The starting design is an antibody Fv directed at a TonB C-terminal domain-containing protein from unclassified Candidatus Aminicenantes.

Starting design: VH: DVQLQESGPSLVKPSQTLSLTCSVTGDTRDLLLFSWIRKFPGNRLEYMGYVDVYDDTYYNPSLKSRISITRDTSKNQYYLDLNSVTTEDTATYYCANLFDGYWGQGTLVTVSA VL: DIVLTQSPATLSVTPGNSVSLSCRASQSISNFLHWYQQKSHESPRLLIKYATTLVSGIPSRFSGSGSGTDFTLSINSVETEDFGMYFCQQFFTYGFTFGGGTKLEIK

Target, possibly a single domain of the protein: MDRVSSNWFTAINNLDLSGEYQSIVYFRIQKNGQISDLKIEQSSGLPALDLSARRAVELAAPFPPLPRDFENDYLVIHLIFERSK

Every structure and outcome here reflects how a prediction model sees the interface, and none is a laboratory measurement. Binder residues carry H: (heavy chain) or L: (light chain) and are numbered sequentially along each chain; residues without a prefix belong to the target.

The Fv sits over a target helix and the neighbouring loops. On the heavy chain, H:Asp30 forms a salt bridge with Arg55, H:Asp52 and H:Asp56 pair with Arg54, and H:Phe99 covers Pro47, Ala48 and Leu51. On the light chain, CDR-L3 rests around Leu46 and Pro47, while CDR-L1 and CDR-L2 meet the loop from Asn14 to Leu17. This design is the first baseline, the best design so far, on which each step is built and judged.

Step 1. What happens with L:p.Ser30Gly/L:p.Thr93Pro/L:p.Tyr94Arg?

Result: The variant scores below the baseline and is dropped. The model cannot place it reliably, so only the old contacts offer clues. L:Ser30 hydrogen-bonds to the Asp16 backbone, and L:Tyr94 in CDR-L3 lies against Gly45, Leu46 and Pro47 while hydrogen-bonding to Asp50. Arginine could in principle pair with Asp50, but it lacks the aromatic ring, and a proline next door may distort the loop.

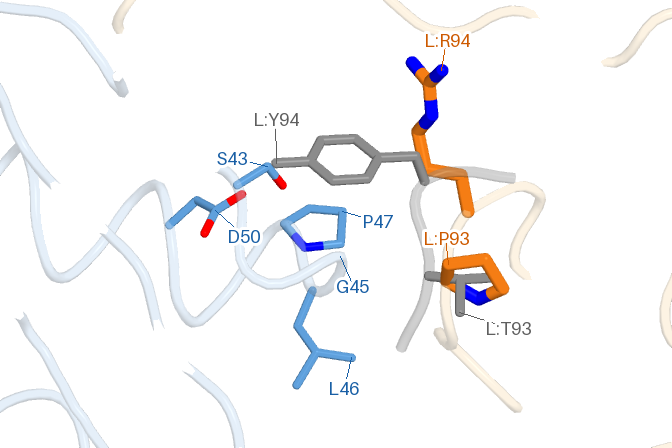
L:p.Tyr94Arg/L:p.Thr93Pro near Gly45, Leu46, Pro47 and Asp50, with old side chains gray, new ones orange and target residues blue. These views use one predicted model apiece and draw its polar contacts as dashes; the text follows the consensus of the predictions, so the two can differ.

Step 2. How does L:p.Phe32Lys/L:p.Tyr94Gly fare?

Result: This pair is expected to reduce affinity, and the baseline stays. L:Phe32 in CDR-L1 covers a nonpolar patch of Leu15, Leu17 and Ala48, where lysine's charge may be unwelcome. Glycine removes the whole side chain that reaches Pro47 and Asp50. No dependable pose emerges, and either substitution could be responsible.

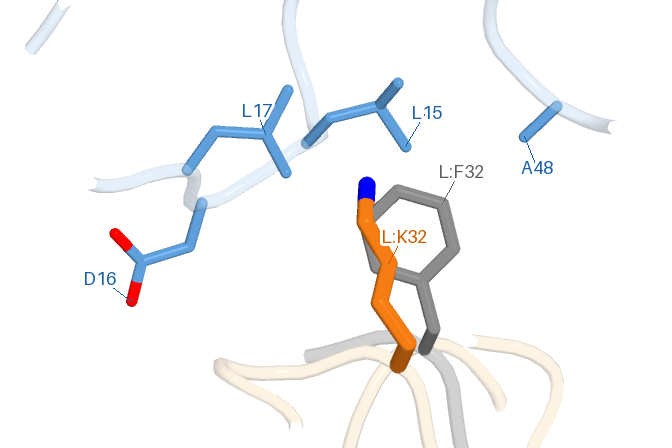
L:p.Phe32Lys overlaid on the baseline pose, beside Leu15, Leu17 and Ala48.

Step 3. What about two glycines, L:p.Ser30Gly/L:p.Thr93Gly?

Result: By the model, this design is more likely to bind, and it becomes the baseline. L:Gly30 gives up serine's hydrogen bond to Asp16, and L:Gly93 only grazes Gly45 and Pro47, as threonine does. Elsewhere, L:Asn31 gains a backbone-to-backbone hydrogen bond with Asp16, and H:Asp52 settles against Leu51. The flexible glycines may let the loops seat better, though their separate effects are unknown.

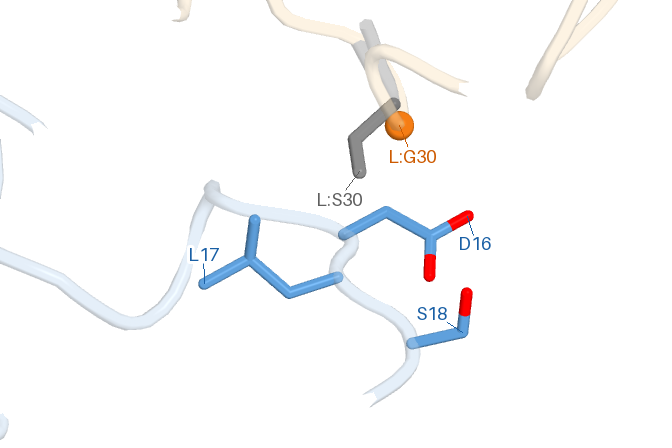
L:p.Ser30Gly beside Asp16, Leu17 and Ser18.

Step 4. Does H:p.Leu32Glu/L:p.Gly93Tyr help or hurt?

Result: It scores below the baseline and is set aside, with its pose uncertain. H:Leu32 in CDR-H1 leans on Leu51 and Arg55. Glutamate might complement the arginine, but it would also put a charge against the leucine. Tyrosine at L:93 adds bulk and removes backbone freedom close to Gly45 and Pro47.

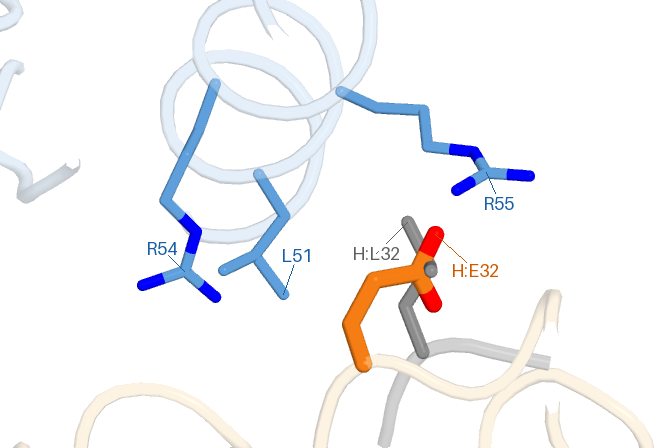
H:p.Leu32Glu with Leu51, Arg54 and Arg55.

Step 5. What follows from H:p.Asp52Asn/L:p.Tyr50Asp?

Result: Binding becomes far less likely, by the model, and neither substitution is kept. In the baseline, L:Tyr50 in CDR-L2 lies against Asn14 and Leu15, which a short, charged aspartate would probably cover poorly. Asparagine preserves the size of H:Asp52 beside Leu51 but removes a negative charge near Arg54. The new contacts cannot be assigned.

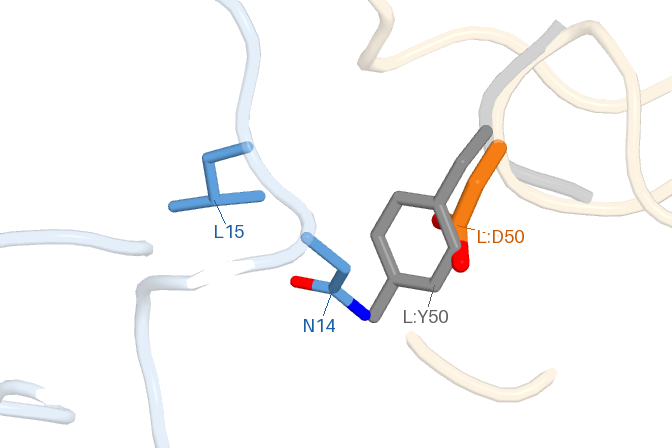
L:p.Tyr50Asp superimposed on the baseline pose, next to Asn14 and Leu15.

Step 6. Where does H:p.Tyr54His/H:p.Asp56Gly/L:p.Gly30Ala lead?

Result: The combination is expected to enhance affinity, and all three substitutions carry forward. In CDR-H2, H:His54 keeps tyrosine's packing against Arg54 and its hydrogen bond to Glu58, while trading Leu51 for Leu38. H:Gly56 loses the salt bridge to Arg54, but H:Asp52 regains one. L:Ala30 brushes Asp16 and Leu17.

Also lost are the H:Asp30 salt bridge to Arg55 and two hydrogen bonds to Asp16, from the L:Asn31 backbone and from L:Ser67. A more compact CDR-H2 may fit better around Arg54, but the contacts do not fully explain the gain.

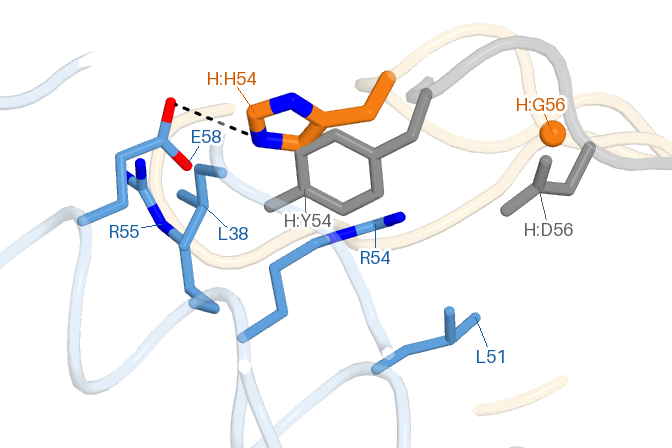
H:p.Tyr54His/H:p.Asp56Gly among Leu38, Leu51, Arg54 and Glu58.

Step 7. How does H:p.Phe34Trp/H:p.His54Tyr/L:p.Tyr94Arg compare?

Result: It scores far below the baseline and is dropped, without a trustworthy pose. H:Phe34 has no steady target contact, so tryptophan there would presumably act indirectly. Tyrosine at H:54 reaches Arg54 and Glu58 in earlier designs, as histidine does now. Suspicion falls on arginine displacing the L:Tyr94 ring from Pro47, as in step 1, though neither step isolates it.

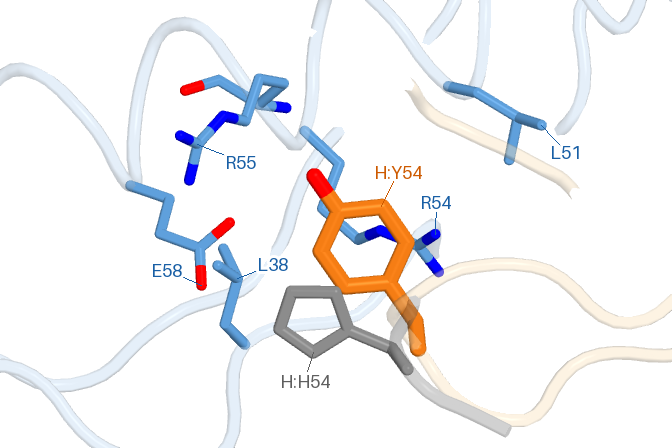
H:p.His54Tyr overlaid on the baseline pose, near Leu38, Arg54 and Glu58.

Step 8. What does H:p.Arg29Pro/L:p.Phe32Asp/L:p.Tyr94Phe do?

Result: These substitutions are expected to reduce affinity sharply, so the baseline stands. The variant's placement is unclear, and each change has a plausible cost. Proline may disturb the backbone hydrogen bond between H:Arg29 and Arg55. Aspartate brings charge to Leu15, Leu17 and Ala48. Phenylalanine keeps the ring at L:94 but lacks the hydroxyl for bonding to Asp50.

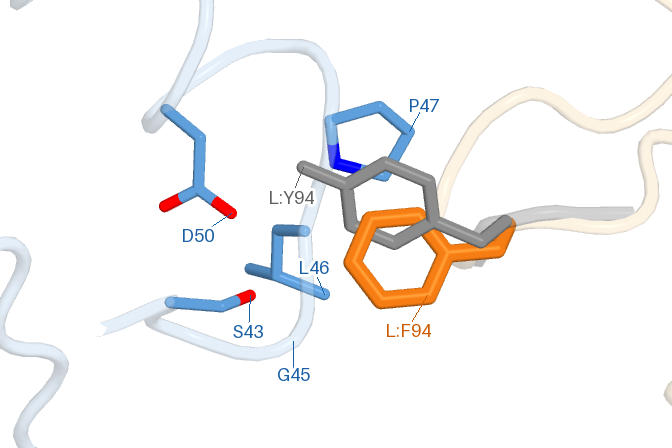
L:p.Tyr94Phe laid onto the baseline pose, with Leu46, Pro47 and Asp50.

Step 9. And what of H:p.Asp55Glu/L:p.Phe32Ala/L:p.Gly95Leu?

Result: The variant scores above the baseline and replaces it. L:Ala32 retains only a light touch on Leu15, where phenylalanine covers Leu15, Leu17 and Ala48. Neither H:55 nor L:95 contacts the target steadily before or after, and H:His54 loses Leu38. The contacts do not account for the improvement. They do suggest that the ring at L:32 is dispensable here, so any harm from lysine or aspartate may owe more to charge than to lost bulk.

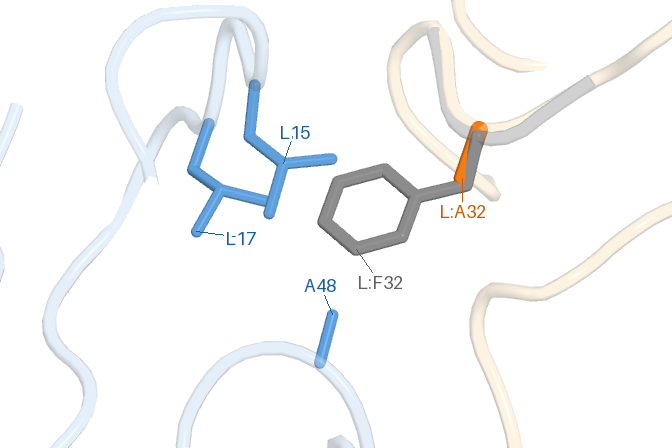
L:p.Phe32Ala facing Leu15, Leu17 and Ala48.

Step 10. Which way does H:p.Asp52Leu/L:p.Tyr50Ile/L:p.Phe91Val move the design?

Result: The model finds it much less likely to bind and cannot settle on a pose, so it is discarded. Leucine could still touch Leu51 but cannot replace the H:Asp52 salt bridge to Arg54. Branched side chains also supplant the L:Tyr50 ring on Asn14 and Leu15 and the L:Phe91 ring that skims Leu15 and Pro47. Nonpolar character alone seems insufficient across these sites.

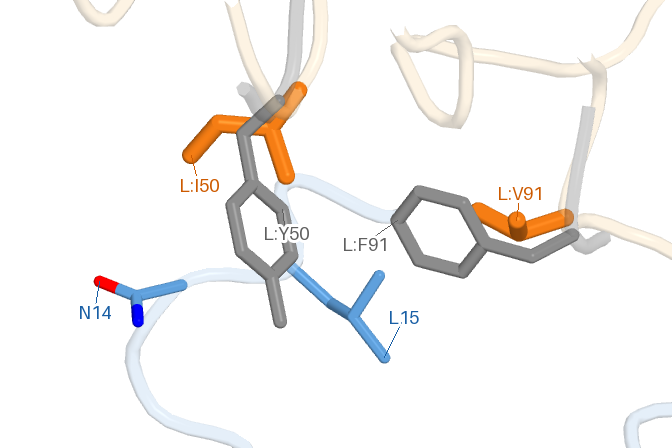
L:p.Tyr50Ile/L:p.Phe91Val overlaid on the baseline pose, by Asn14 and Leu15.

Step 11. What is the effect of L:p.Asn31Phe/L:p.Phe92Trp?

Result: The pair scores far below the baseline and is not kept. L:Asn31 hydrogen-bonds to the backbone of Asn14 and Asp16, which a phenylalanine side chain cannot do. L:Phe92 rests on Leu46, where tryptophan may be too large. With no reliable new pose, both explanations remain inferences.

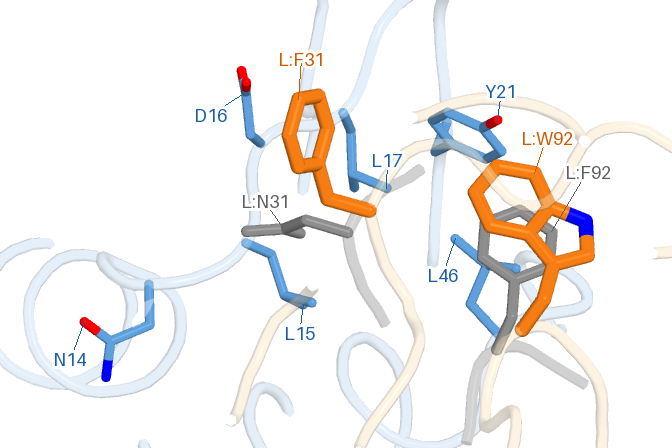
L:p.Phe92Trp/L:p.Asn31Phe superimposed on the baseline pose, with Asn14, Asp16, Tyr21 and Leu46.

Step 12. How does the design respond to H:p.Leu32Phe/H:p.Phe99Ser/L:p.Tyr50Gln?

Result: The set is expected to reduce affinity greatly and is rejected. H:Phe99 in CDR-H3 spans Pro47, Ala48 and Leu51, a nonpolar surface that serine would probably leave uncovered. Phenylalanine at H:32 may crowd Leu51, Ser52 and Arg55, and glutamine removes the ring lying on Asn14 and Leu15. The resulting arrangement is unresolved.

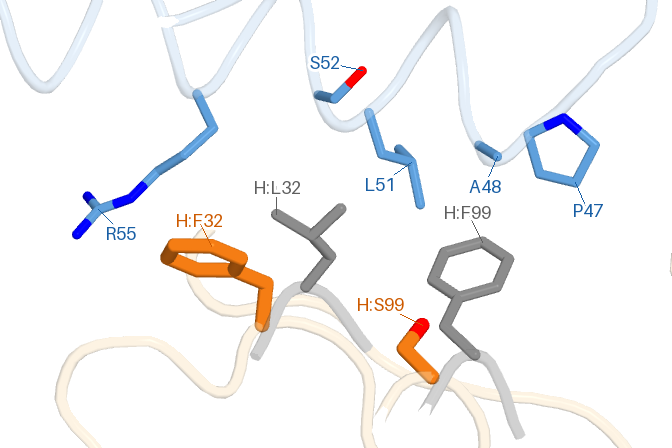
H:p.Leu32Phe/H:p.Phe99Ser laid onto the baseline pose, along Pro47, Ala48, Leu51 and Arg55.

Step 13. What comes of H:p.His54Ile/L:p.Tyr50Val/L:p.Tyr94Met?

Result: By the model, the variant is far less likely to bind, and the baseline remains. Three rings with polar groups give way to nonpolar chains, and no clear pose results. Isoleucine cannot supply histidine's hydrogen bond to Glu58, nor methionine tyrosine's bond to Asp50. Valine probably covers less of Asn14 and Leu15.

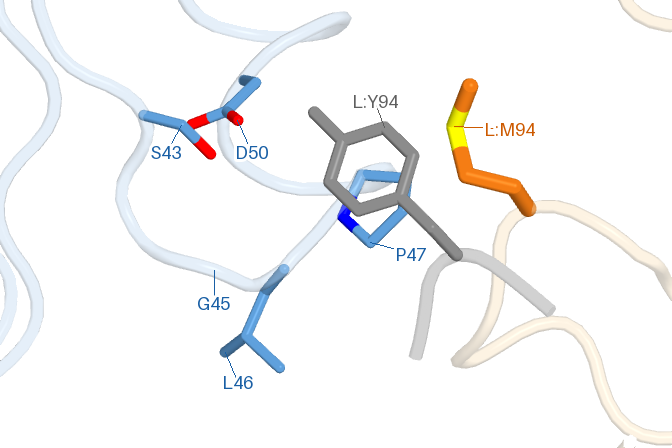
L:p.Tyr94Met beside Gly45, Leu46, Pro47 and Asp50.

Step 14. Does H:p.Leu32Trp/L:p.Asn31Tyr/L:p.Tyr94Pro gain or lose ground?

Result: It scores far below the baseline and goes no further. The model cannot position it with confidence, but the old contacts suggest crowding at two sites and a gap at the third. Tryptophan must fit against Leu51, Ser52 and Arg55, and tyrosine replaces a small amide held close to Asn14 and Asp16. Proline, meanwhile, has none of the reach of L:Tyr94 toward Asp50.

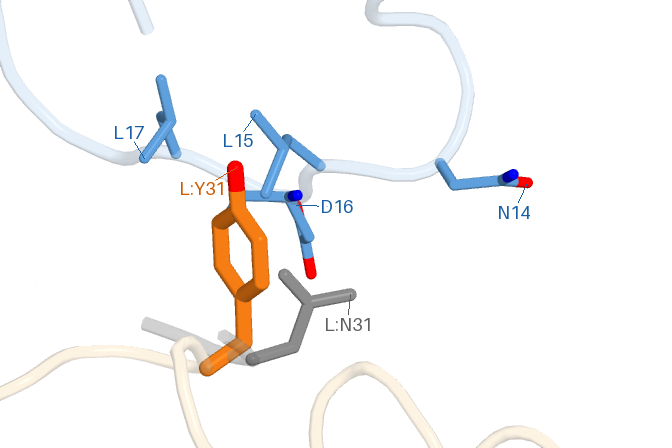
L:p.Asn31Tyr overlaid on the baseline pose, against Asn14, Leu15 and Asp16.

Step 15. What does the model make of H:p.Asp52Glu/H:p.Phe99His/L:p.Phe92Leu?

Result: It expects them to reduce affinity substantially, and none is retained. Each preserves something (charge, a ring or nonpolar character), yet no convincing pose remains. Glutamate's extra length may misalign the Arg54 salt bridge, histidine may be too polar for Pro47, Ala48 and Leu51, and leucine may offer Leu46 too little surface.

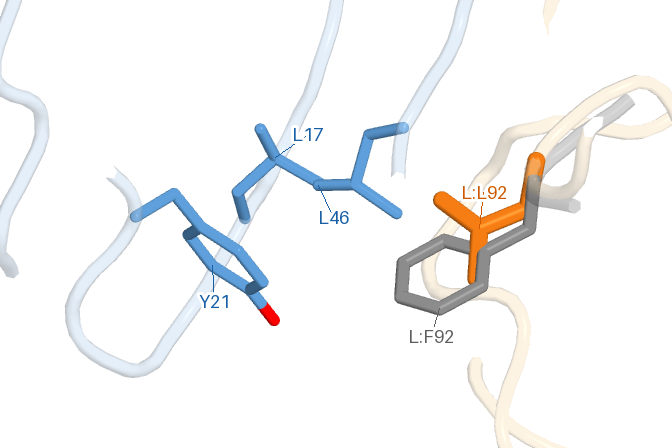
L:p.Phe92Leu near Leu17, Tyr21 and Leu46.

Step 16. How about L:p.Phe91Val/L:p.Phe92Leu, both in CDR-L3?

Result: This variant scores far below the baseline and is dropped, its contacts undetermined. L:Phe92 sits against Leu46, whereas L:Phe91 only brushes Leu15 and Pro47. Shrinking both may loosen the Leu46 contact and the loop's own packing. The leucine is shared with step 15 but is not tested alone.

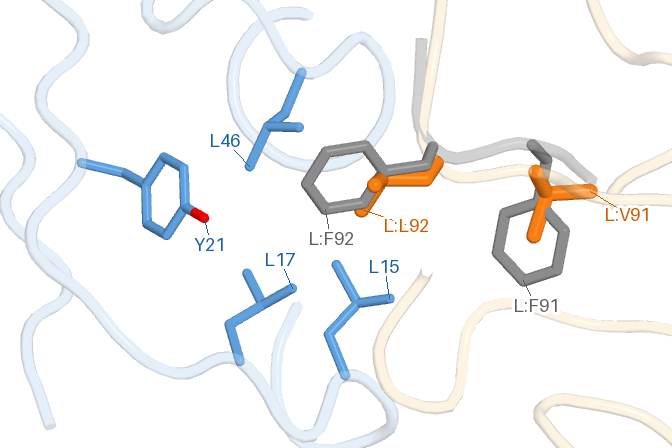
L:p.Phe92Leu/L:p.Phe91Val with Leu15, Leu17, Tyr21 and Leu46.

Step 17. What changes with H:p.Tyr50Asn/L:p.Phe91Pro?

Result: Binding is much less likely, by the model, so the baseline holds. H:Tyr50 in CDR-H2 grazes Leu51, and asparagine has no steady contact. L:Pro91 keeps a faint touch on Pro47 but loses Leu15. Such small differences hardly explain the large drop; one or both rings may instead support the binder's loops.

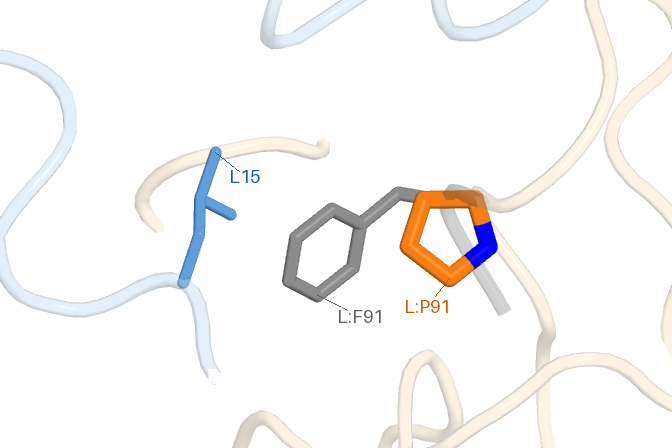
L:p.Phe91Pro next to Leu15.

Step 18. How does L:p.Asn31Ala/L:p.Gly93Tyr turn out?

Result: The pair is expected to reduce affinity markedly and is not adopted. Alanine lacks the amide with which L:Asn31 can bond to the Asn14 and Asp16 backbone. Tyrosine at L:93, also present in step 4, may strain the loop beside Gly45 and Pro47. There is no firm pose to distinguish these possibilities.

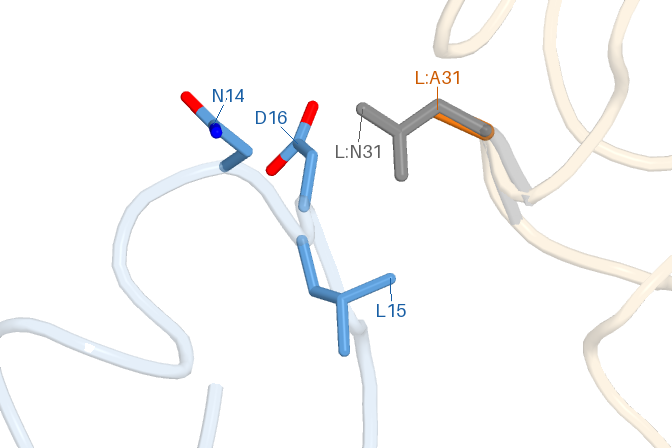
L:p.Asn31Ala superimposed on the baseline pose, beside Asn14, Leu15 and Asp16.

The best design overall is that of step 9, carrying H:p.Tyr54His/H:p.Asp55Glu/H:p.Asp56Gly and L:p.Ser30Ala/L:p.Phe32Ala/L:p.Thr93Gly/L:p.Gly95Leu. It scores far above the starting design, and its interface is predicted with moderate confidence.

Final design: VH: DVQLQESGPSLVKPSQTLSLTCSVTGDTRDLLLFSWIRKFPGNRLEYMGYVDVHEGTYYNPSLKSRISITRDTSKNQYYLDLNSVTTEDTATYYCANLFDGYWGQGTLVTVSA VL: DIVLTQSPATLSVTPGNSVSLSCRASQSIANALHWYQQKSHESPRLLIKYATTLVSGIPSRFSGSGSGTDFTLSINSVETEDFGMYFCQQFFGYLFTFGGGTKLEIK

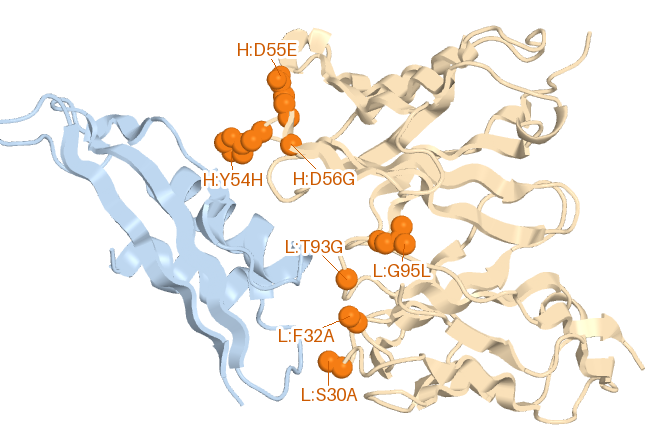
The whole final complex, with the target pale blue, the binder pale orange and side chains that differ from the start as orange spheres.

What, then, does this target want from a binder? Because substitutions always come in groups here, each positional preference is an inference. Around the start of the helix, the predictions favor aromatic cover: H:Phe99 over Pro47, Ala48 and Leu51, L:Phe92 on Leu46, L:Phe96 on Pro47, and L:Tyr94 across Gly45 to Pro47 with a hydrogen bond to Asp50. Farther along, they favor medium-sized nonpolar side chains, H:Leu32 and H:Leu33, against Leu51. The short acid H:Asp52 pairs with Arg54, a hydrogen-bonding ring at H:54 reaches Glu58, and H:Arg29 adds a backbone hydrogen bond with Arg55.

At the loop from Asn14 to Leu17, the predictions favor the amide of L:Asn31 and the ring of L:Tyr50. Small residues suit L:30 and L:32, as they do L:93 and H:56 elsewhere. The patterns to avoid, by the model, are charge at L:32, charge or extra bulk at H:32, replacement of L:Asn31 or H:Asp52, and changes to the aromatics at H:99, L:50, L:92 and L:94. Even L:Phe91 and possibly H:Tyr50, which scarcely meet the target, appear worth keeping.